Interviewer: A binder for ribosome-binding factor A from Betaproteobacteria faces a mixed surface, with acidic side chains on the strands and both arginines and hydrophobic residues on the helices. How does a small protein repay the cost of stripping water from such a site?

The target sequence is: MAKSTLRAGRLRDYLLREISELVRSKVRDPRVGQITITDVEVSPDGSFARVYFTRLGDDQNKEVLEKILNNAQGFVRSCVAKNLNMRVMPNIAFKYDDSMEHGDRISRLLAAANLKT

The starting design, a 71-residue minibinder, is: MSFEELVEILKKSPGNAEEVVEAFFKAGGSLVELFKVILRLEEEGDLEAPAATFEVTQKRYAANIARQRSQ

The predicted pose of the binder on its target:
């Protein structure tokens, strides 16, 4: 129980590092451009990982970008599995990270609160 | 640690936000989830907890981005 939780955190960190490197160095589709892996969320049993990404300049075509990356997930999974010293490689899904939009809203709300002081 | 547990801990102890966020992250939690926790805290009308949690979460998010540029 506790060991599987610690393993999930270590797998998250490992996948974040390895997928970031692969995307930067090996994903060559020009429609993808320069993307940043912002976070990885691993299921409790380690069988699934959601890989969050963003792209510079607020891309209006984020759904297309998600589809392109998810079509390449088999390639990413295969490359990471070659370097992985674990028995099972999780299935991967890419998801656009819109946390910057949430961060803007939070910043505005906090600034408004400060002005009321 | 669940979403609801995080919200409750941060409401009760906003001064401990750095320690709580670090523990959540070390346990495999995601920064995306932390942004959602911050929004929930703001919805409930608490200002101290969301501000403290946002500061720590934003630092970690920026660090993740910066690490990728170093390679």
């Amino acid at each position: 129980m506790a060991k599987s939780t610690l393993r999930a955190g270590r797998l998250r960190d490992y996948l974040l590092r390895e997928i970031s490197e692969l995307v930067r160095s090996k994903v060559r589709d020009p429609r993808v451009g320069q993307i940043t892996i912002t976070d990885v969320e691993v299921s409790p049993d380690g069988s699934f990982a959601r890989v969050y990404f963003t792209r510079l300049g607020d891309d209006q075509n984020k759904e297309v970008l998600e589809k392109i990356l998810n079509n390449a997930q088999g390639f990413v999974r295969s490359c990471v599995a070659k370097n992985l010293n674990m028995r099972v490689m999780p299935n991967i899904a890419f998801k656009y990270d819109d946390s910057m939009e949430h961060g803007d809203r939070i910043s505005r709300l906090l600034a408004a609160a400060n002005l009321k002081t | 640690m669940s979403f609801e547990e995080l919200v409750e801990i941060l409401k009760k102890s906003p001064g401990n936000a750095e320690e709580v966020v670090e523990a959540f992250f070390k346990a495999g939690g995601s920064l995306v989830e932390l942004f959602k926790v911050i929004l929930r805290l703001e919805e409930e009308g608490d200002l101290e907890a969301p501000a403290a949690t946002f500061e720590v979460t934003q630092k970690r998010y920026a660090a993740n981005i910066a690490r990728q540029r170093s390679q």

Designer: Generally, by covering nonpolar surface and giving buried polar groups a partner. Each mutant here is compared with the baseline, the best design up to that point. All structures and changes in binding are computed, and none is confirmed by measurement.

Interviewer: Take Ile65→Ala, in binder helix 4. The starting design has no reliable placement on the target, so the isoleucine has no contacts to assign. Where does this mutant stand?

Designer: Behind the baseline in predicted binding, so Ile65 stays. The mutant cannot be placed reliably either, and no contact explains the loss.

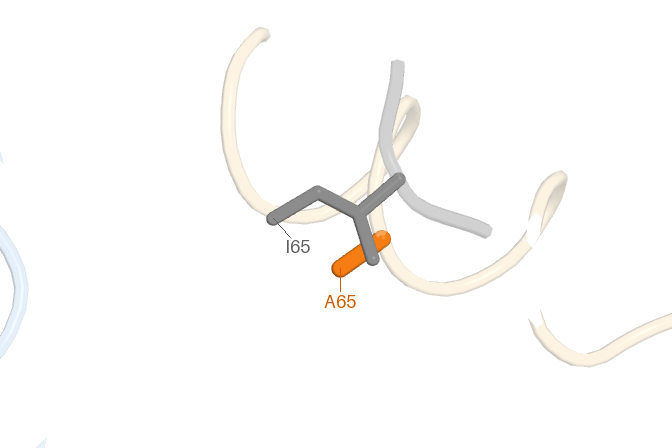
Ile65→Ala, with the old binder overlaid on the new pose and no target residue near enough to draw; close-ups show old side chains gray, new ones orange and target residues blue. Here and below, any dashes link polar atoms that lie close in one sampled model; a bond that most other predictions lack is treated as absent in the text.

Interviewer: Lys26→Asp reverses a charge in helix 2, again with no established contacts. Does it help or harm?

Designer: Neither, really, by prediction. The binding mode remains uncertain, and Lys26 is retained.

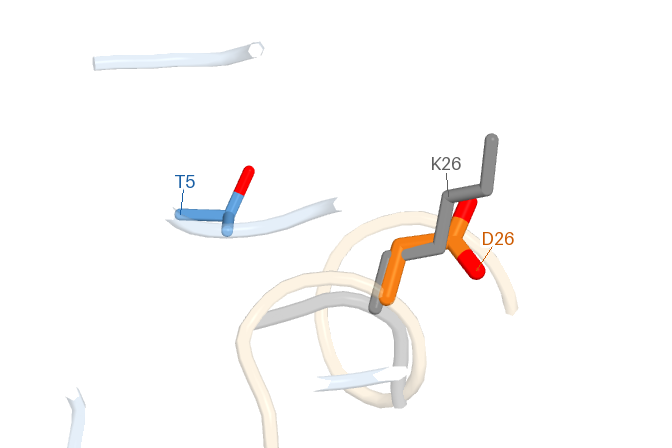
Lys26→Asp near target Thr5, with the old binder overlaid on the new pose.

Interviewer: Phe35→His puts a more polar ring in helix 3, where the phenylalanine's partners are undefined. Keep or toss?

Designer: Toss; predicted binding worsens. The position may prefer a nonpolar ring, but there is no dependable complex to show why.

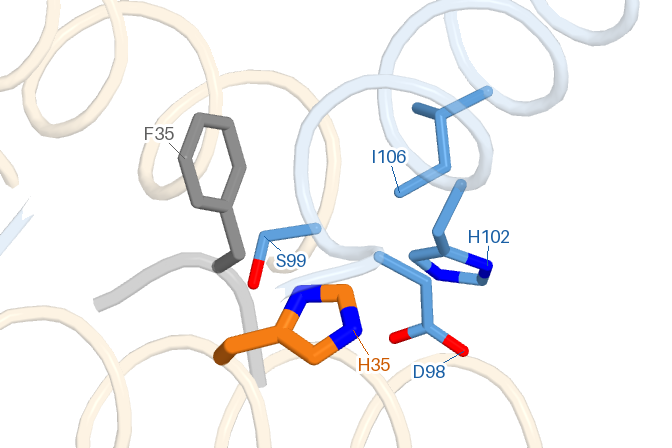
Phe35→His with target Asp98, Ser99, His102 and Ile106.

Interviewer: Pro50→Leu replaces a helix 4 proline that has no assigned partner. Is this a worse binder?

Designer: No, it is predicted to bind better and becomes the baseline. The binder now takes a definite position, with Leu50 against target Ile106 and Leu110. Leucine probably supplies a fitting hydrophobic surface, and removing proline may also steady the helix by restoring a backbone hydrogen-bond donor.

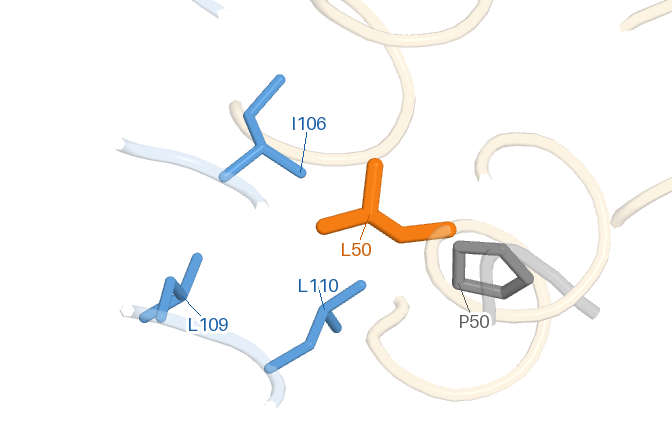
Pro50→Leu with target Ile106, Leu109 and Leu110.

Interviewer: One turn along, Phe54 lies against target Gly103, Ile106, Ser107 and Leu110. Where does Phe54→Tyr stand?

Designer: Level with the baseline in the predictions, so Phe54 stays. Tyrosine still covers target Ile106 and Leu110, and hydrogen-bonds to Ser107 and the Gly103 backbone. Those bonds may only repay the cost of taking its hydroxyl out of water.

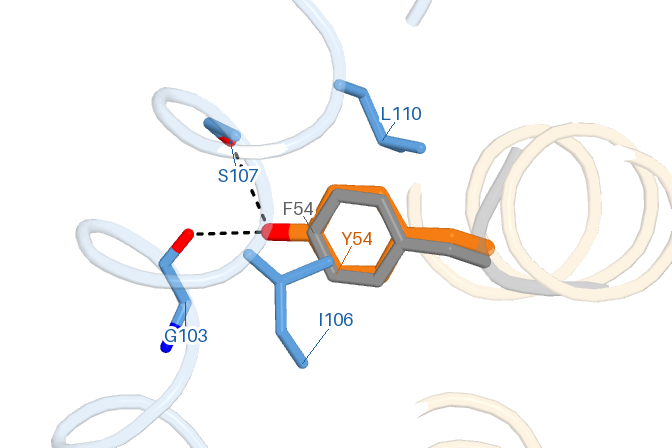
Phe54→Tyr with target Gly103, Ile106, Ser107 and Leu110.

Interviewer: Now Leu31→Phe, Glu42→Asp and Phe54→Leu together. In helix 3, Leu31 touches target Asp39 and bonds to it through its own backbone, while Glu42 forms a salt bridge with target Arg105. Phe54 covers the patch around target Ile106. Help or harm?

Designer: They harm predicted binding badly and are dropped. The binder loses its defined position. Aspartate may be too short for the bridge and leucine too small for the patch, but no single substitution can be blamed.

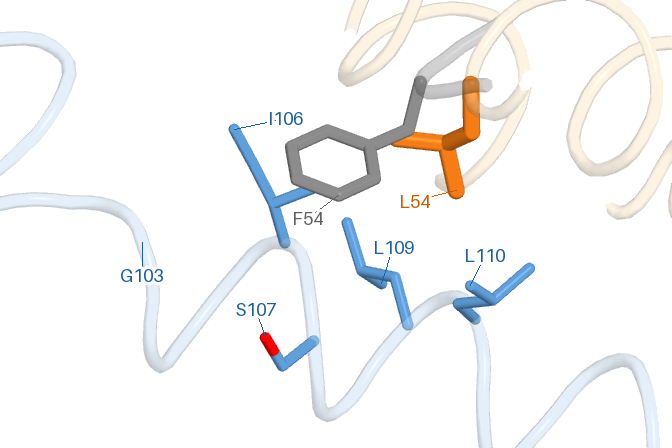
Phe54→Leu with target Gly103, Ile106, Ser107 and Leu110.

Interviewer: Consider Lys26→Leu, Val32→Asn and Leu50→Trp. Lys26 grazes target Thr5, Val32 in helix 3 rests on target Tyr52, and Leu50 meets target Ile106 and Leu110. Keep or toss?

Designer: Toss; computed binding is far worse, with no trustworthy arrangement of the complex. Asparagine may be too polar or tryptophan too bulky, though the effects cannot be separated.

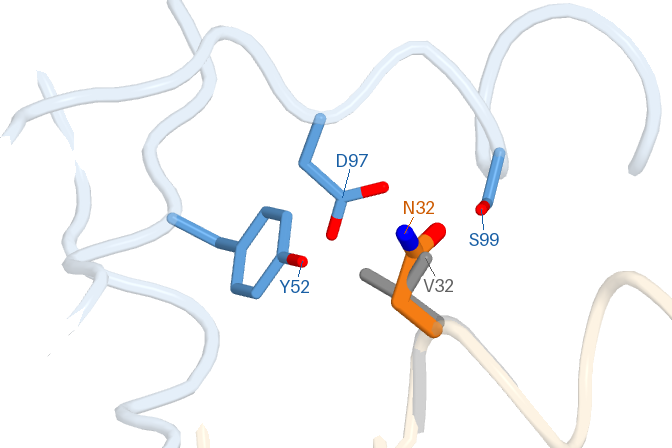
Val32→Asn, overlaid on the earlier pose, with target Tyr52, Asp97 and Ser99.

Interviewer: Glu42→Tyr alone replaces the salt-bridge partner of target Arg105. Is the binder worse for it?

Designer: Yes, much worse in the prediction, so Glu42 stays. The binder no longer settles clearly on the target. A neutral ring cannot replace a carboxylate's charge, which suggests that the ion pair helps anchor helix 3.

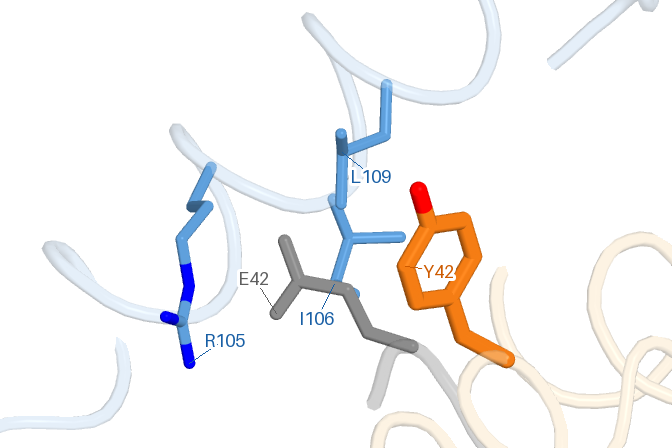
Glu42→Tyr with target Arg105, Ile106 and Leu109.

Interviewer: Leu47→Phe, Leu50→Tyr and Phe54→Glu all lie in helix 4. Leu47 only brushes target Leu109, Leu110, Ala113 and Leu115, while the other two share target Ile106 and Leu110. Where does this mutant stand?

Designer: Far behind in predicted binding, and it is discarded. Its placement is uncertain. Putting a charge and a hydroxyl against a hydrophobic patch is plausibly costly, though the result belongs to all three substitutions.

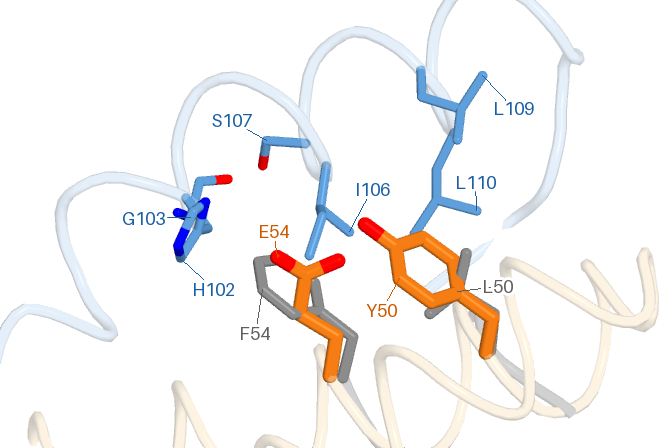
Phe54→Glu and Leu50→Tyr, overlaid on the earlier pose, with target Gly103, Ile106, Ser107 and Leu110.

Interviewer: In the baseline, Phe35 leans on target Ser99. Does Phe35→Leu help or harm?

Designer: It harms modelled binding, so Phe35 remains. The complex again becomes poorly defined. Since histidine also falls short, the position seems to want both size and nonpolar character.

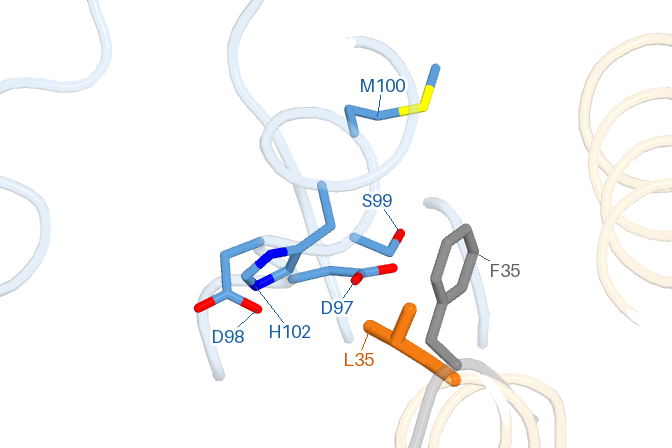
Phe35→Leu with target Asp97, Ser99, Met100 and His102.

Interviewer: Phe25→Arg changes a helix 2 residue that just reaches target Arg12. Keep or toss?

Designer: Keep; predicted binding improves greatly, giving a new baseline. Arg25 forms a salt bridge with target Asp39, lies along target Arg12 and bonds to it through its own backbone. The nearby acid probably offsets the repulsion between the arginines.

Binder Lys26 and Gly28 also gain backbone-to-backbone hydrogen bonds with target Gly9 and Val42, respectively. Binder Ser30 meets target Tyr52, though binder Gly29 loses its backbone bond to target Arg12.

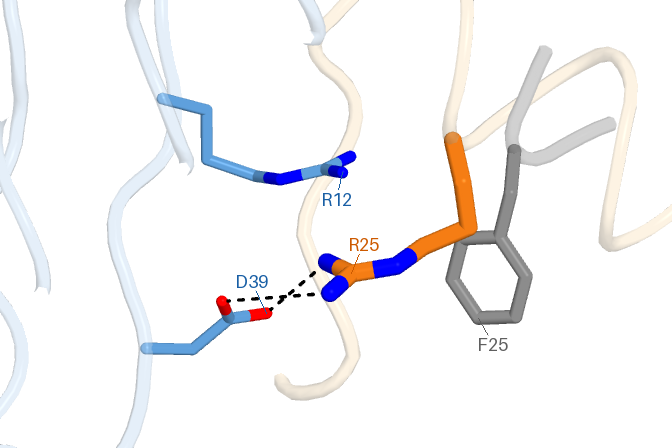
Phe25→Arg with target Arg12 and Asp39.

Interviewer: Next come Gly28→Gln, Glu48→Leu and Leu50→Ile. Gly28 makes that bond to target Val42 from a loop, Glu48 in helix 4 has no steady partner, and Leu50 covers target Ile106 and Leu110. Is this a worse binder?

Designer: Yes, it is expected to bind worse and is set aside. Gln28 touches target Ala8 but loses the Val42 bond, Leu48 skims target Leu115, and Ile50 keeps only target Leu110. Some contacts form elsewhere, but others go, including binder Lys26's bond to target Gly9. The loop may need glycine's flexibility, although that substitution is not isolated.

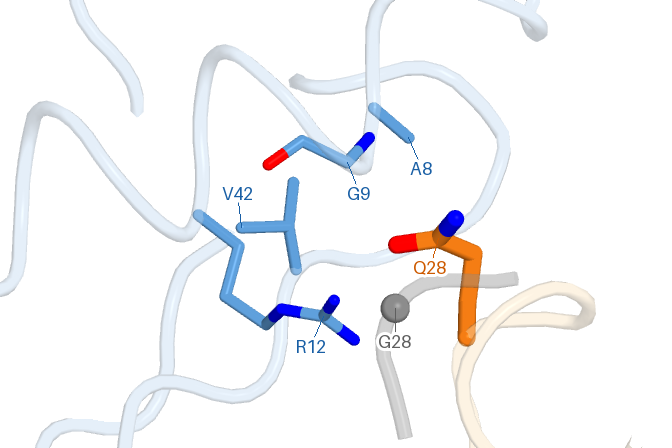
Gly28→Gln with target Ala8, Gly9, Arg12 and Val42.

Interviewer: Helix 3 takes Leu31→Tyr, Glu33→Thr and Ile38→Ala. Leu31 contacts target Asp39, Glu33 sits near the like charge of target Glu41, and Ile38 presses on target Ile106. Where does that leave binding?

Designer: Ahead of the baseline, as computed, and all three carry forward. Tyr31 keeps the backbone bond to target Asp39, Thr33 hydrogen-bonds to target Glu41, and Ala38 scarcely reaches target Ile106. Binder Gly29 regains its bond to target Arg12, and binder Ser30 meets target Asp39. Trading repulsion for a hydrogen bond is a likely contributor, but the credit goes to the set.

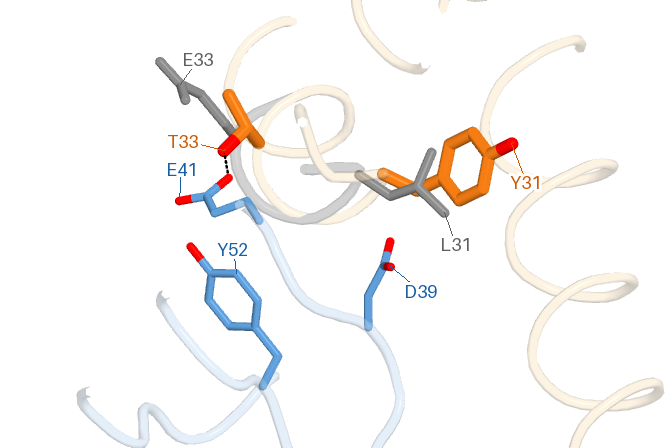
Leu31→Tyr and Glu33→Thr with target Asp39, Glu41 and Tyr52.

Interviewer: What about Ala27→Glu with Gln68→Leu? Ala27 in helix 2 lightly touches target Thr5, Ala8, Gly9 and Val42, and Gln68 in helix 4 rests on target Leu16. Help or harm?

Designer: The pair helps predicted binding and joins the baseline. Glu27 remains peripheral, Leu68 keeps the contact with target Leu16, and binder Gln71 gains a hydrogen bond to the backbone of target Arg17. Leucine probably suits a hydrophobic neighbour better than an amide does, though Glu27 may contribute too.

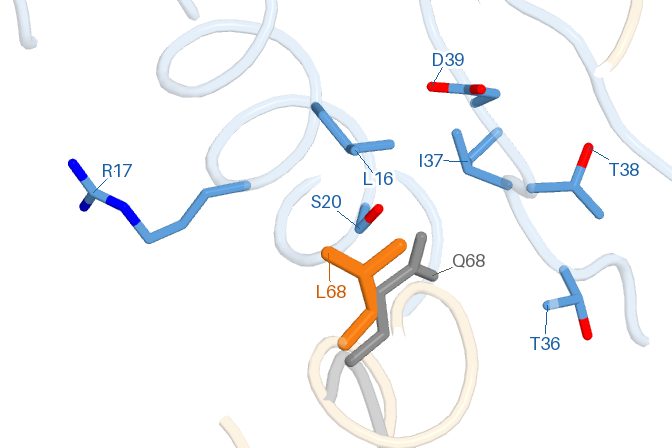
Gln68→Leu with target Leu16, Arg17, Ser20 and Thr38.

Interviewer: Take Glu42→Ile with Asn64→Tyr. Glu42 pairs with target Arg105 and now touches Leu109 as well, while Asn64 in helix 4 bonds to the backbone of target Thr38. Keep or toss?

Designer: Toss; modelled binding worsens. Ile42 meets target Ile106 and Leu109 but forms no salt bridge. Tyr64 bonds to target Asp13 and lies against it and Leu16. Binder Tyr61 shifts its hydrogen bond from target Asp97 to the Thr38 backbone, and binder Leu50 leaves target Ile106. The new contacts apparently fail to repay the losses, consistent with the earlier substitutions of Glu42.

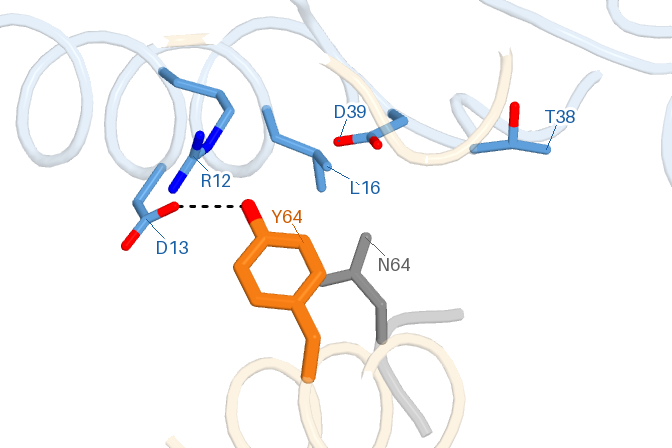
Asn64→Tyr with target Asp13, Leu16 and Thr38.

Interviewer: Arg25→Lys preserves the charge of the residue that pairs with target Asp39 and lies along target Arg12. Is the binder any worse?

Designer: Yes, far worse by prediction, so Arg25 stays. Lysine retains the salt bridge and backbone bond, but loses the packing against target Arg12 while remaining near its charge. Binder Gly28's bond to target Val42 is among the other losses. Arginine's flat guanidinium group seems to provide a fit that charge alone cannot.

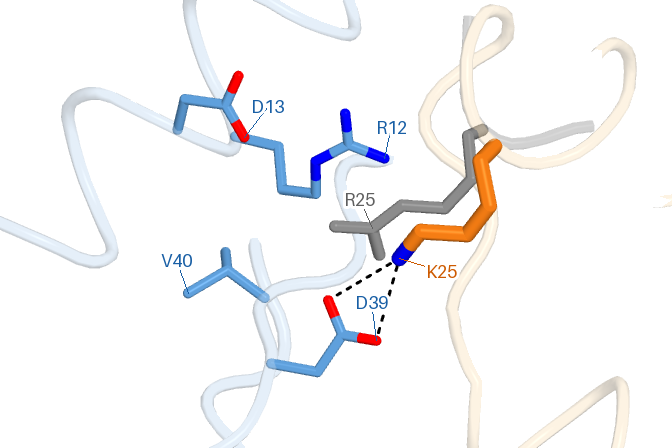
Arg25→Lys with target Arg12, Asp13, Asp39 and Val40.

Interviewer: Val32 now sits against target Tyr52 and Asp97. Val32→Thr swaps a methyl for a hydroxyl. Where does it stand?

Designer: Far behind in computed binding, so Val32 is kept. Thr32 still touches target Tyr52 and even hydrogen-bonds to Asp97, while binder Gln71 loses its bond to target Arg17. These contacts hardly explain so large a drop; burying a hydroxyl may cost more than its bond returns.

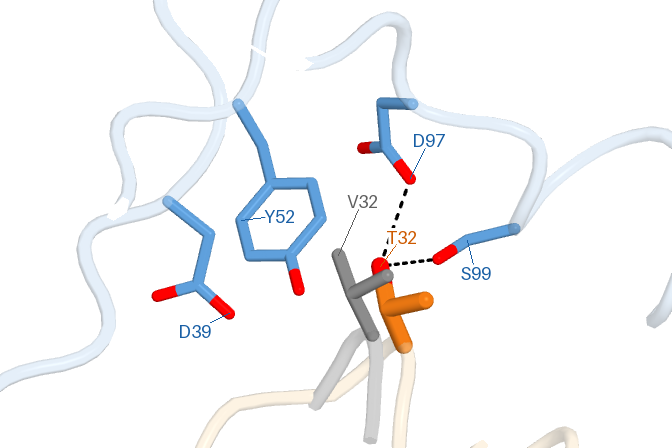
Val32→Thr with target Asp39, Tyr52, Asp97 and Ser99.

Interviewer: Phe35→Ser and Leu50→Asn replace the ring on target Ser99 and the leucine on target Ile106 and Leu110. Help or harm?

Designer: They harm predicted binding severely and are not adopted. Ser35 hardly reaches target Ser99, and Asn50 only grazes target Ile106. Small polar side chains probably leave both spots poorly covered, though their shares of the loss are unknown.

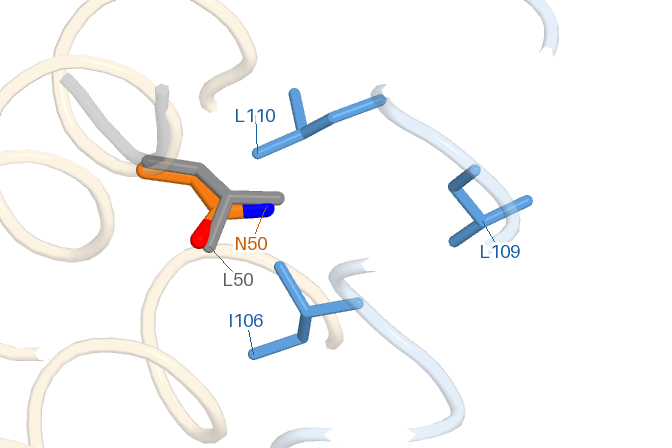
Leu50→Asn with target Ile106, Leu109 and Leu110.

Interviewer: Which design comes out best overall?

Designer: The one carrying Phe25→Arg, Ala27→Glu, Leu31→Tyr, Glu33→Thr, Ile38→Ala, Pro50→Leu and Gln68→Leu. It is predicted to bind far better than the start, with a confidently modelled interface.

Its sequence is: MSFEELVEILKKSPGNAEEVVEAFRKEGGSYVTLFKVALRLEEEGDLEALAATFEVTQKRYAANIARLRSQ

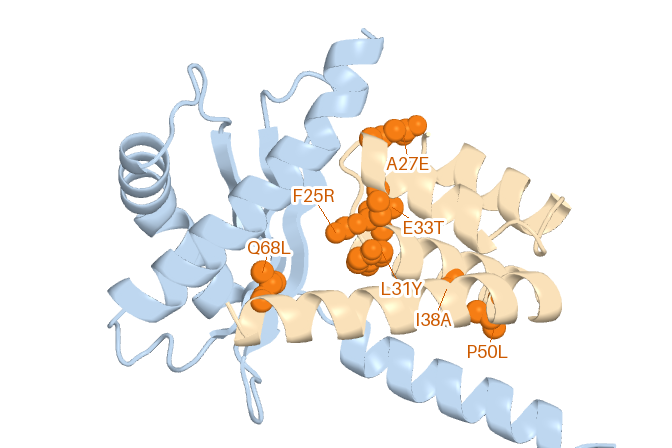
The whole final complex, with the target pale blue, the binder pale orange and side chains that differ from the start as orange spheres.

Interviewer: So what does this target want from a binder?

Designer: The predictions favor hydrophobic cover for target Ile106 and Leu110, supplied by binder Leu50 and Phe54, with tyrosine tolerated at 54. Beside that patch, they favor binder Glu42 paired with target Arg105, and binder Phe35 over target Ser99.

At the strands, they favor binder Arg25 against target Arg12 and Asp39, and nonpolar binder Val32 against target Tyr52. With less certainty, because the evidence comes from combined substitutions, they favor binder Gly28 for backbone bonding, neutral Thr33 facing target Glu41, and binder Leu68 on target Leu16.

They argue against proline at binder position 50, lysine at 25, a hydroxyl at 32, losing the glutamate at 42, and charged or small polar side chains at the hydrophobic contacts. An extra hydrogen bond does not by itself improve predicted binding here.